# Nanobody changes against a DUF952 domain-containing protein

The target was a DUF952 domain-containing protein from Chloroflexota.

Target sequence: MGIILHITSQATWEAARAAGSYQADTLATEGFIHCSTPTQVIGVANGRFRGQTGLTLLCIEETRVRAAVRYEDCDETGQQFPHIYGPLNLDAVTQALPFPPQADGTFALPPLVPSQRGDEAA

Starting nanobody, numbered sequentially along the chain: EVQLLESGGGLVQAGDSLRLSCAASGRTIRFYTMGWFRQAPGKEREFVAAITSGVGRTYYADSVKGRFTISRDNAKNTVYLQMNSLKPEDTAIYYCAALLYAESSTIRVADAYDYWGQGTQVTVSS

Co-folded model of the target and the binder:
């Protein structure tokens, strides 16, 4: 377990910081927050967010998430995507990175800080 | 690919009831929001109803609220639209559609839906 990623708008993230927790709109509509692993996120970004500005990439330490995290194959491609089944506690978010599209509308993964779990004293 | 096939359309009289079915194949619809849209001749496609994955929250257009009921049966990979108290204004081709990642801003928006059926005709005579 390590870093999982969530794409949201900067406006939504700022509102979550003021409120003290993050609740993606899909938490209300579907009951969970959609996340991606680092190897999955660019495919999701290019498929769902192409050309969109004002986005923020949340880097989430999975072991700090208080709600249940389930890995689910929601499109039957064999890929398991992390879903957070509840509000996201902000102390699980280790980075909030600007996530602008490239000139062609696609996205590149910004430099991520590696998970602190592997580097921390026990 | 999700393939969607609508059935249950037909010609009915005003005040009658009709039940549409949308059978899905290729993939389970368990994680998809399922929607019904309709298009009358000379009009744009309009939202009718949707039911989300997970919690199963339902959404209805104001014109059908109280008369139409959307439901889903994930074990049968099927979504239903029960249409009661039908009016001539309900005459349209009814389309089933599937959406992954259903946000409040996308649920009622046809262009947000990823997969579409071929449609089934509903005609309500006065």
């Amino acid at each position: 377990m390590g870093i999982i990623l969530h794409i949201t708008s900067q406006a939504t993230w700022e509102a979550a910081r003021a409120a003290g927790s993050y609740q993606a709109d899909t938490l209300a509509t579907e009951g969970f927050i959609h996340c991606s692993t680092p190897t999955q996120v660019i495919g999701v970004a290019n498929g769902r967010f192409r050309g969109q500005t004002g986005l923020t990439l949340l880097c989430i330490e999975e072991t700090r998430v208080r709600a249940a995290v389930r890995y689910e194959d929601c499109d039957e491609t064999g890929q398991q995507f992390p879903h957070i089944y509840g509000p996201l506690n902000l102390d699980a978010v280790t980075q909030a990175l600007p996530f602008p599209p490239q000139a062609d509308g696609t996205f590149a993964l910004p430099p991520l800080v590696p998970s602190q779990r592997g580097d921390e004293a026990a | 690919e999700v393939q969607l096939l609508e059935s249950g359309g037909g010609l009915v009289q005003a005040g009658d009831s009709l039940r549409l079915s949308c059978a899905a194949s290729g993939r389970t619809i368990r994680f998809y929001t399922m929607g019904w849209f309709r298009q009358a001749p000379g009009k744009e496609r309009e939202f009718v109803a949707a039911i989300t994955s997970g919690v199963g929250r339902t959404y209805y257009a104001d014109s059908v609220k109280g008369r139409f009921t959307i439901s889903r049966d994930n074990a049968k990979n099927t979504v239903y639209l029960q249409m009661n108290s039908l009016k001539p204004e309900d005459t349209a081709i009814y389309y089933c559609a599937a959406l992954l990642y259903a946000e409040s801003s996308t649920i009622r928006v046809a262009d947000a839906y990823d997969y579409w059926g071929q449609g089934t005709q509903v005609t309500v005579s006065s």

All structures and binding effects described here came from computation, and only experiments could confirm them.

## E103→P

The change E103→P, in the nanobody's CDR3 loop, came out ahead in the prediction. The glutamate had rested against target D25, whereas proline lay against both D25 and T26 in the same helix. Removing a negative charge beside an aspartate may have helped, as may the ring's stiffening of the loop. This mutant became the current lead.

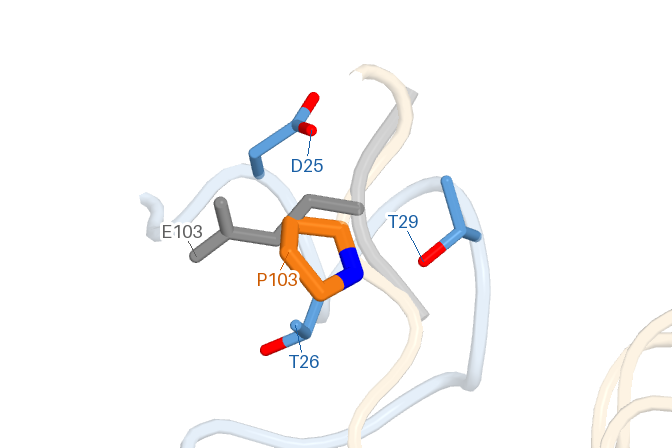
E103→P near target D25, T26 and T29, with the old side chain in gray, the new one in orange and target residues in blue. Here and below, any dashes link polar atoms that lie close in one sampled model; the discussion ignores those that don't recur across predictions.

## A102→K

A102→K, also in CDR3, was predicted to be severely damaging. The alanine had fitted against target E30 while its backbone hydrogen-bonded to T29 and E30. With lysine, the nanobody could not be placed reliably on the target. A positive charge might seem suited to a neighboring glutamate, but the close backbone approach probably left no room for a long side chain.

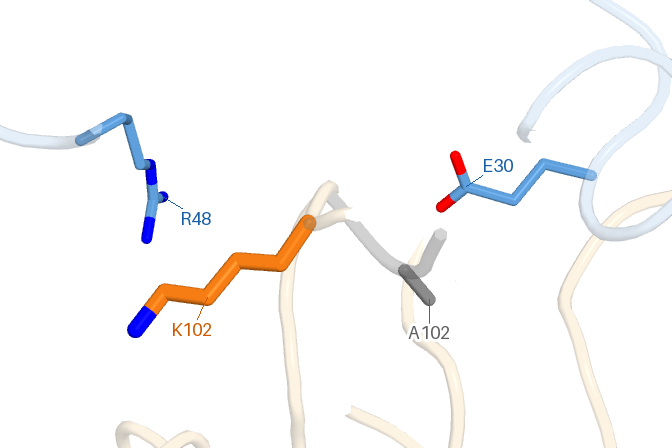
A102→K overlaid on the earlier design's pose, with target E30 and R48.

## F31→S and L100→N

The mutant combining F31→S in CDR1 with L100→N in CDR3 came out far behind the current lead in the prediction. F31 had covered target F32, E72 and C74, and L100 had leaned on target C74 and D75. No dependable complex emerged with the polar replacements. Loss of nonpolar packing around C74 was a plausible cause, although the effects of the two changes could not be separated.

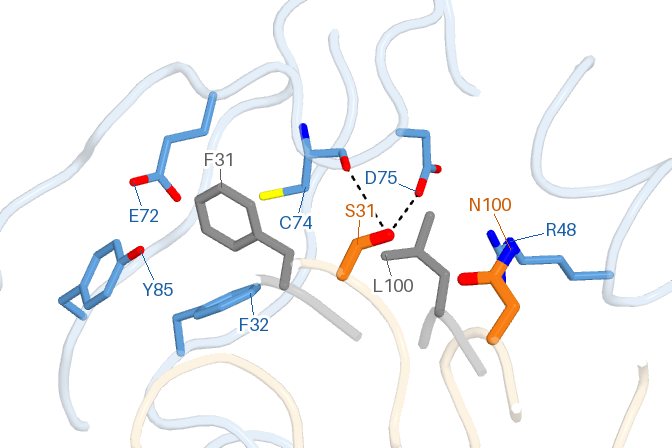
F31→S and L100→N with target F32, R48, E72, C74, D75 and Y85.

## Y101→N

Y101→N was expected to hurt binding greatly. This CDR3 tyrosine had lain against target H34 and R48, whose flat side-chain groups make good partners for an aromatic ring. The mutant's position on the target was uncertain, perhaps because asparagine was too short and narrow to supply the same surface.

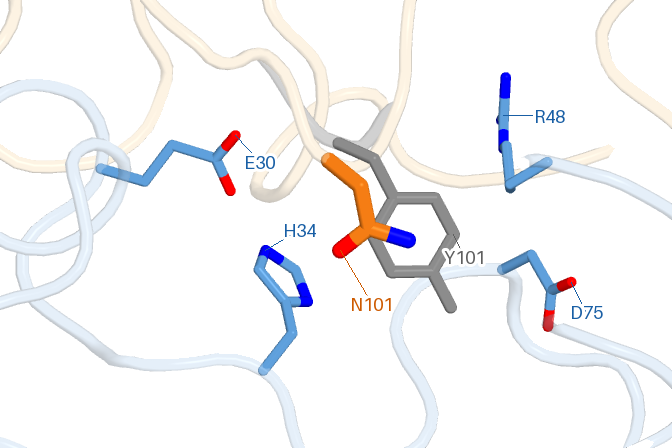
Y101→N beside target E30, H34, R48 and D75.

## T33→H

In CDR1, T33→H fell far behind in the prediction. The threonine had only grazed target E30, yet the histidine mutant yielded no trustworthy binding arrangement. So faint a contact did not explain the loss, though the larger ring may have crowded the interface or the nanobody's own loops.

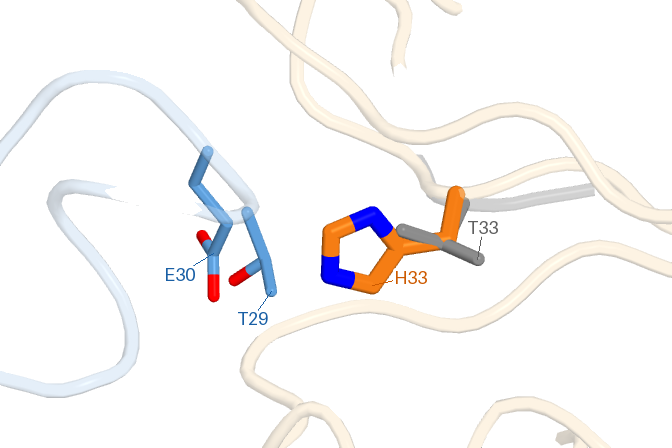
T33→H with target T29 and E30.

## G54→R and Y59→Q

Together, the CDR2 changes G54→R and Y59→Q were predicted to be highly damaging. G54 had made marginal contact with target E30, as had Y59 with target T29, and the mutant's contacts could not be established. Arginine may have been a poor fit, or the tyrosine may have supported the loop, but neither change was examined alone.

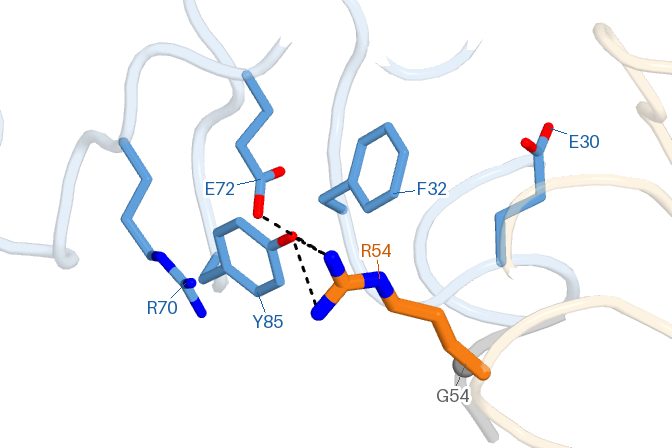
G54→R among target E30, F32, R70, E72 and Y85.

## T33→V and D114→Q

Pairing T33→V in CDR1 with D114→Q in CDR3 was expected to hurt badly. T33 had brushed target E30, D114 had made no lasting target contact, and the mutant had no well-defined placement. Valine is about the size of threonine, so if position 33 was responsible, the hydroxyl missing from both valine and histidine might have mattered more than bulk. A contribution from D114→Q remained possible.

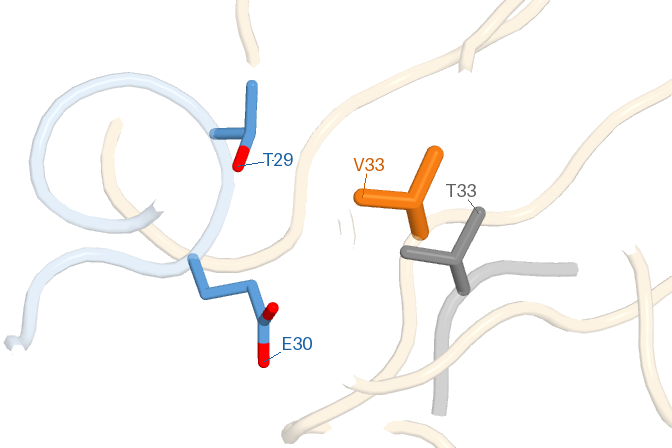
T33→V beside target T29 and E30.

## S105→V and D114→P

The CDR3 changes S105→V and D114→P were predicted to be tolerated, leaving the mutant about level with the current lead. Valine skimmed target D25 just as serine had, and position 114 still had no steady partner on the target. Both sites appeared peripheral to recognition, and neither change was carried forward.

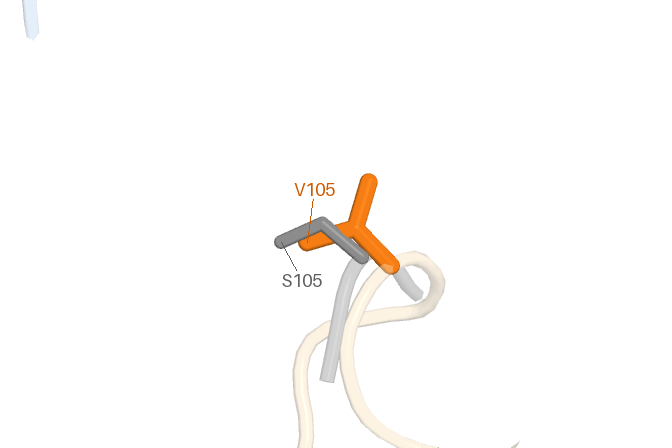
S105→V, with no target residue near enough to be drawn.

## T52→N

The prediction put T52→N, in CDR2, far behind the current lead. The threonine had nestled against target T29 and hydrogen-bonded to its backbone, whereas asparagine gave no credible model of the complex. Asparagine can also form hydrogen bonds, but its polar group lies farther from the main chain and it lacks a methyl group, so it probably could not reproduce the fit.

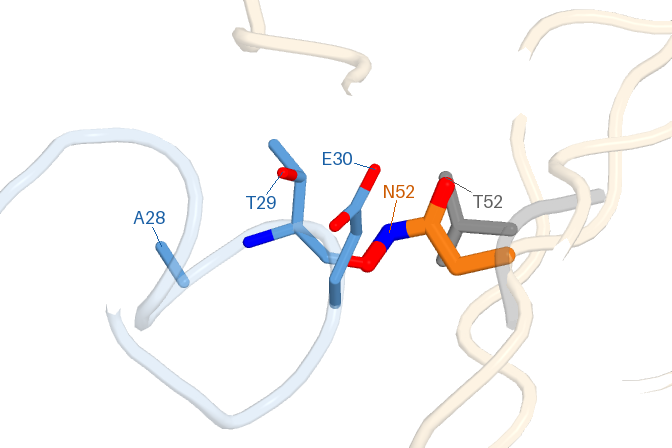
T52→N with target A28, T29 and E30.

## Y101→T and A102→T

Making Y101→T and A102→T together was predicted to be very damaging. The tyrosine had contacted target H34 and R48, while the alanine had sat against target E30 with its backbone bonded to T29 and E30. How the mutant would sit was unresolved. The result agreed with the earlier signs that position 101 needed a ring and position 102 a small side chain, without showing which mattered more.

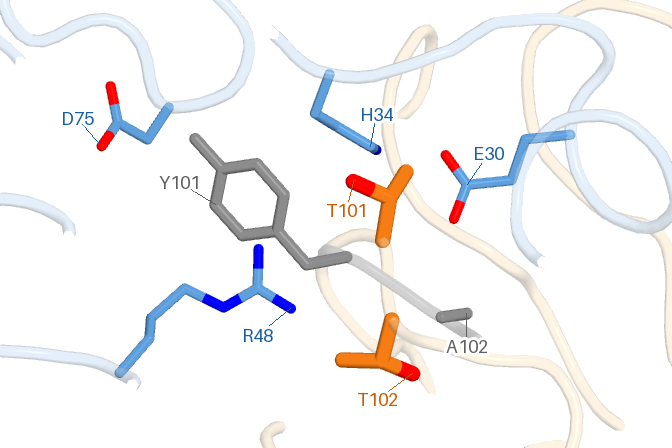
Y101→T and A102→T near target E30, H34, R48 and D75.

## R27→S and S104→Y

With R27→S in CDR1 and S104→Y in CDR3, the nanobody came out far behind in the prediction. In the current lead, R27 lay against target E76 and formed a salt bridge with it, while S104 hydrogen-bonded to target D25 through both backbone and side chain. The mutant could not be positioned with confidence. Losing the charge pair, forcing a large ring into the serine's place, or both could have been responsible.

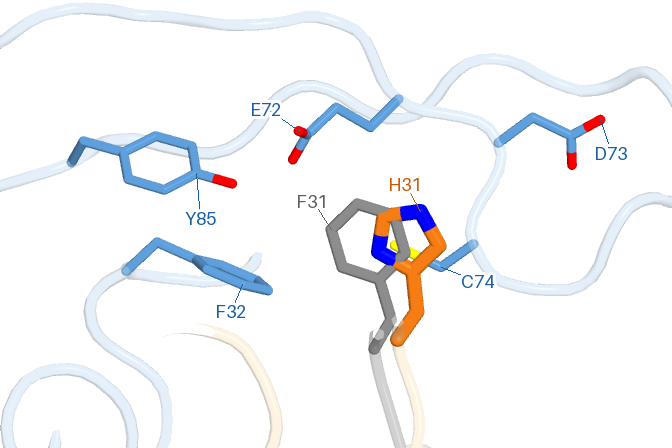
The F31→H site with target F32, E72, D73, C74 and Y85 is paired here only by position.

## F31→H

F31→H was expected to hurt, though less severely than the preceding mutant. Phenylalanine had spanned target F32, E72 and C74, but histidine retained only the contact with C74. Its more polar ring seemed less suited to this partly hydrophobic patch, suggesting that aromatic character alone was insufficient.

## L100→T

L100→T was predicted to be tolerated, with no clear gain or loss. Leucine's packing against target C74 and D75 gave way to glancing contacts with E30, H34 and R48. Elsewhere, nanobody S53 gained a hydrogen bond to target E30 and nanobody Y101 reached target F49, while nanobody R27 lost its packing against target E76. These shifts may have cancelled out, and the current lead kept its leucine.

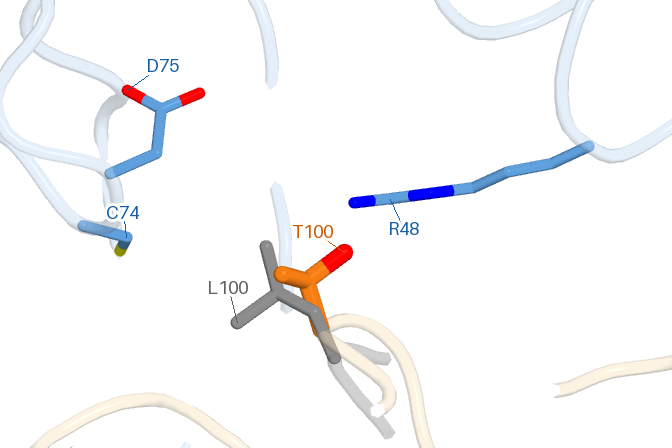
L100→T beside target R48, C74 and D75.



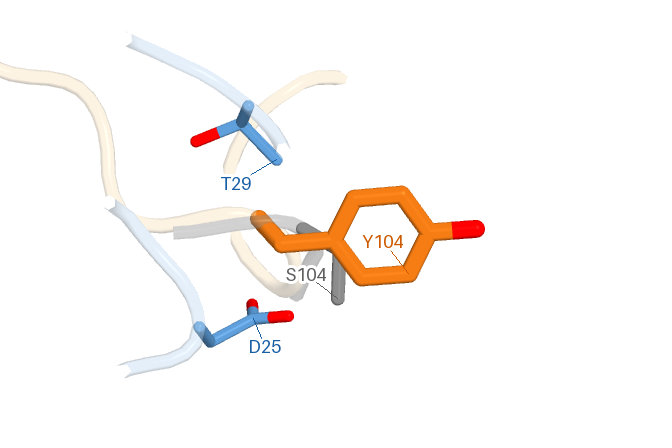
S104→Y overlaid on the earlier design's pose, with target D25 and T29.

## A102→Y

A102→Y was predicted to be severely damaging. Alanine had allowed the CDR3 backbone to bond to target T29 and E30, but tyrosine left the binding arrangement undetermined. Lysine, tyrosine and, in a double mutant, threonine had now all fared poorly here. They differ in chemistry but all exceed alanine in size, which pointed to limited space.

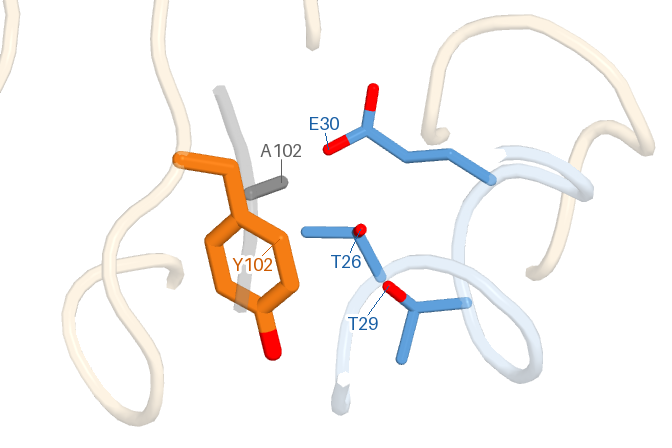
A102→Y with target T26, T29 and E30.

## F31→L

F31→L was predicted to be advantageous. Leucine kept phenylalanine's contacts with target E72 and C74 and met H83 in place of F32. In addition, the backbone of nanobody E1 hydrogen-bonded to target E76, and nanobody R27 formed a salt bridge with target D73. Set beside histidine and the serine-containing double mutant, this suggested that position 31 needed hydrophobicity more than a ring. The mutant, which also carried P103, became the current lead.

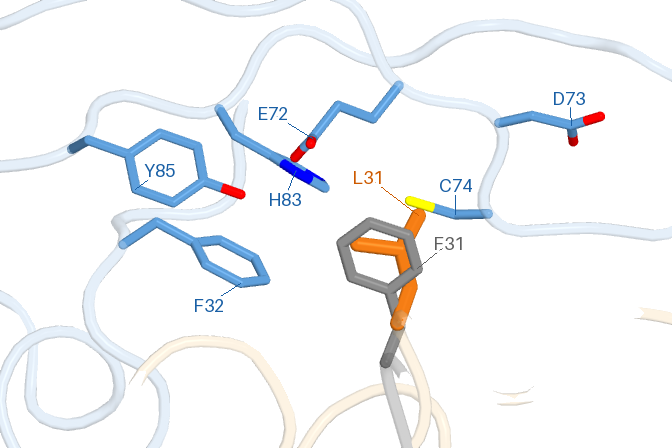
F31→L among target F32, E72, D73, C74, H83 and Y85.

## G54→I and A112→W

The combination of G54→I in CDR2 and A112→W in CDR3 was expected to help. Where glycine had hardly reached target E30, isoleucine formed a main-chain hydrogen bond with it and settled against target F32 and Y85. A112 had lacked a steady target contact, and tryptophan only brushed target R48. Nanobody V55 gained packing against target T29, while the bond from nanobody E1 to target E76 disappeared.

An aromatic patch would plausibly suit isoleucine better than the arginine tried earlier, but the benefit could be assigned only to the pair. Both changes were kept.

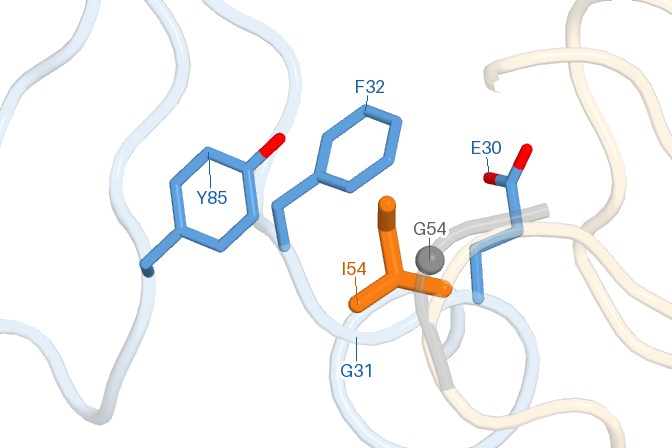
G54→I with target E30, G31, F32 and Y85.

## The design carrying F31→L, G54→I, E103→P and A112→W

The best design overall combined these four changes and came out far ahead of the starting nanobody in the prediction, although its interface was modelled with only moderate confidence.

Final sequence: EVQLLESGGGLVQAGDSLRLSCAASGRTIRLYTMGWFRQAPGKEREFVAAITSIVGRTYYADSVKGRFTISRDNAKNTVYLQMNSLKPEDTAIYYCAALLYAPSSTIRVADWYDYWGQGTQVTVSS

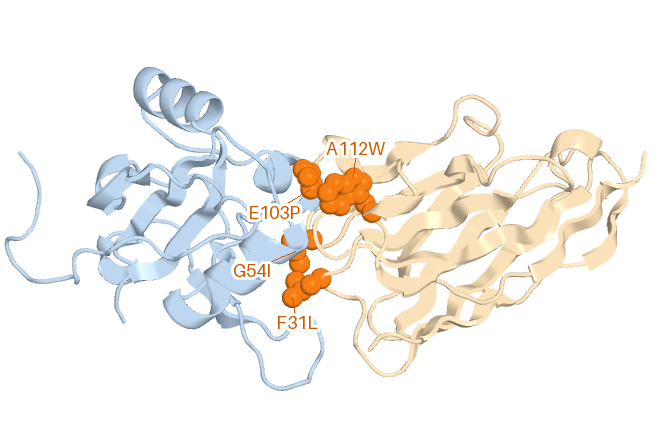
The whole final complex, with the target in pale blue, the nanobody in pale orange and the side chains that differ from the start as orange spheres.

## What the predictions favored against this target

The predictions favored a close, hydrogen-bonded fit to the target helix from D25 to E30. On the nanobody, that meant threonine at 52, a small alanine at 102, proline rather than glutamate at 103, and probably a small polar serine at 104. Next to these, the aromatic Y101 suited target H34 and R48.

Nonpolar side chains were favored on the surface formed by target F32, E72, C74 and Y85, with leucine at nanobody position 31 and, on evidence from a paired change, isoleucine at 54. Arginine at 27 appeared to complement the acidic target loop from D73 to E76, and nanobody T33 seemed worth preserving despite its slight contact. Nanobody positions 100, 105 and 114 allowed some variation.

The changes to avoid, by these predictions, were added bulk at 102, loss of the ring at 101, polar replacements at 31, asparagine at 52 and histidine at 33.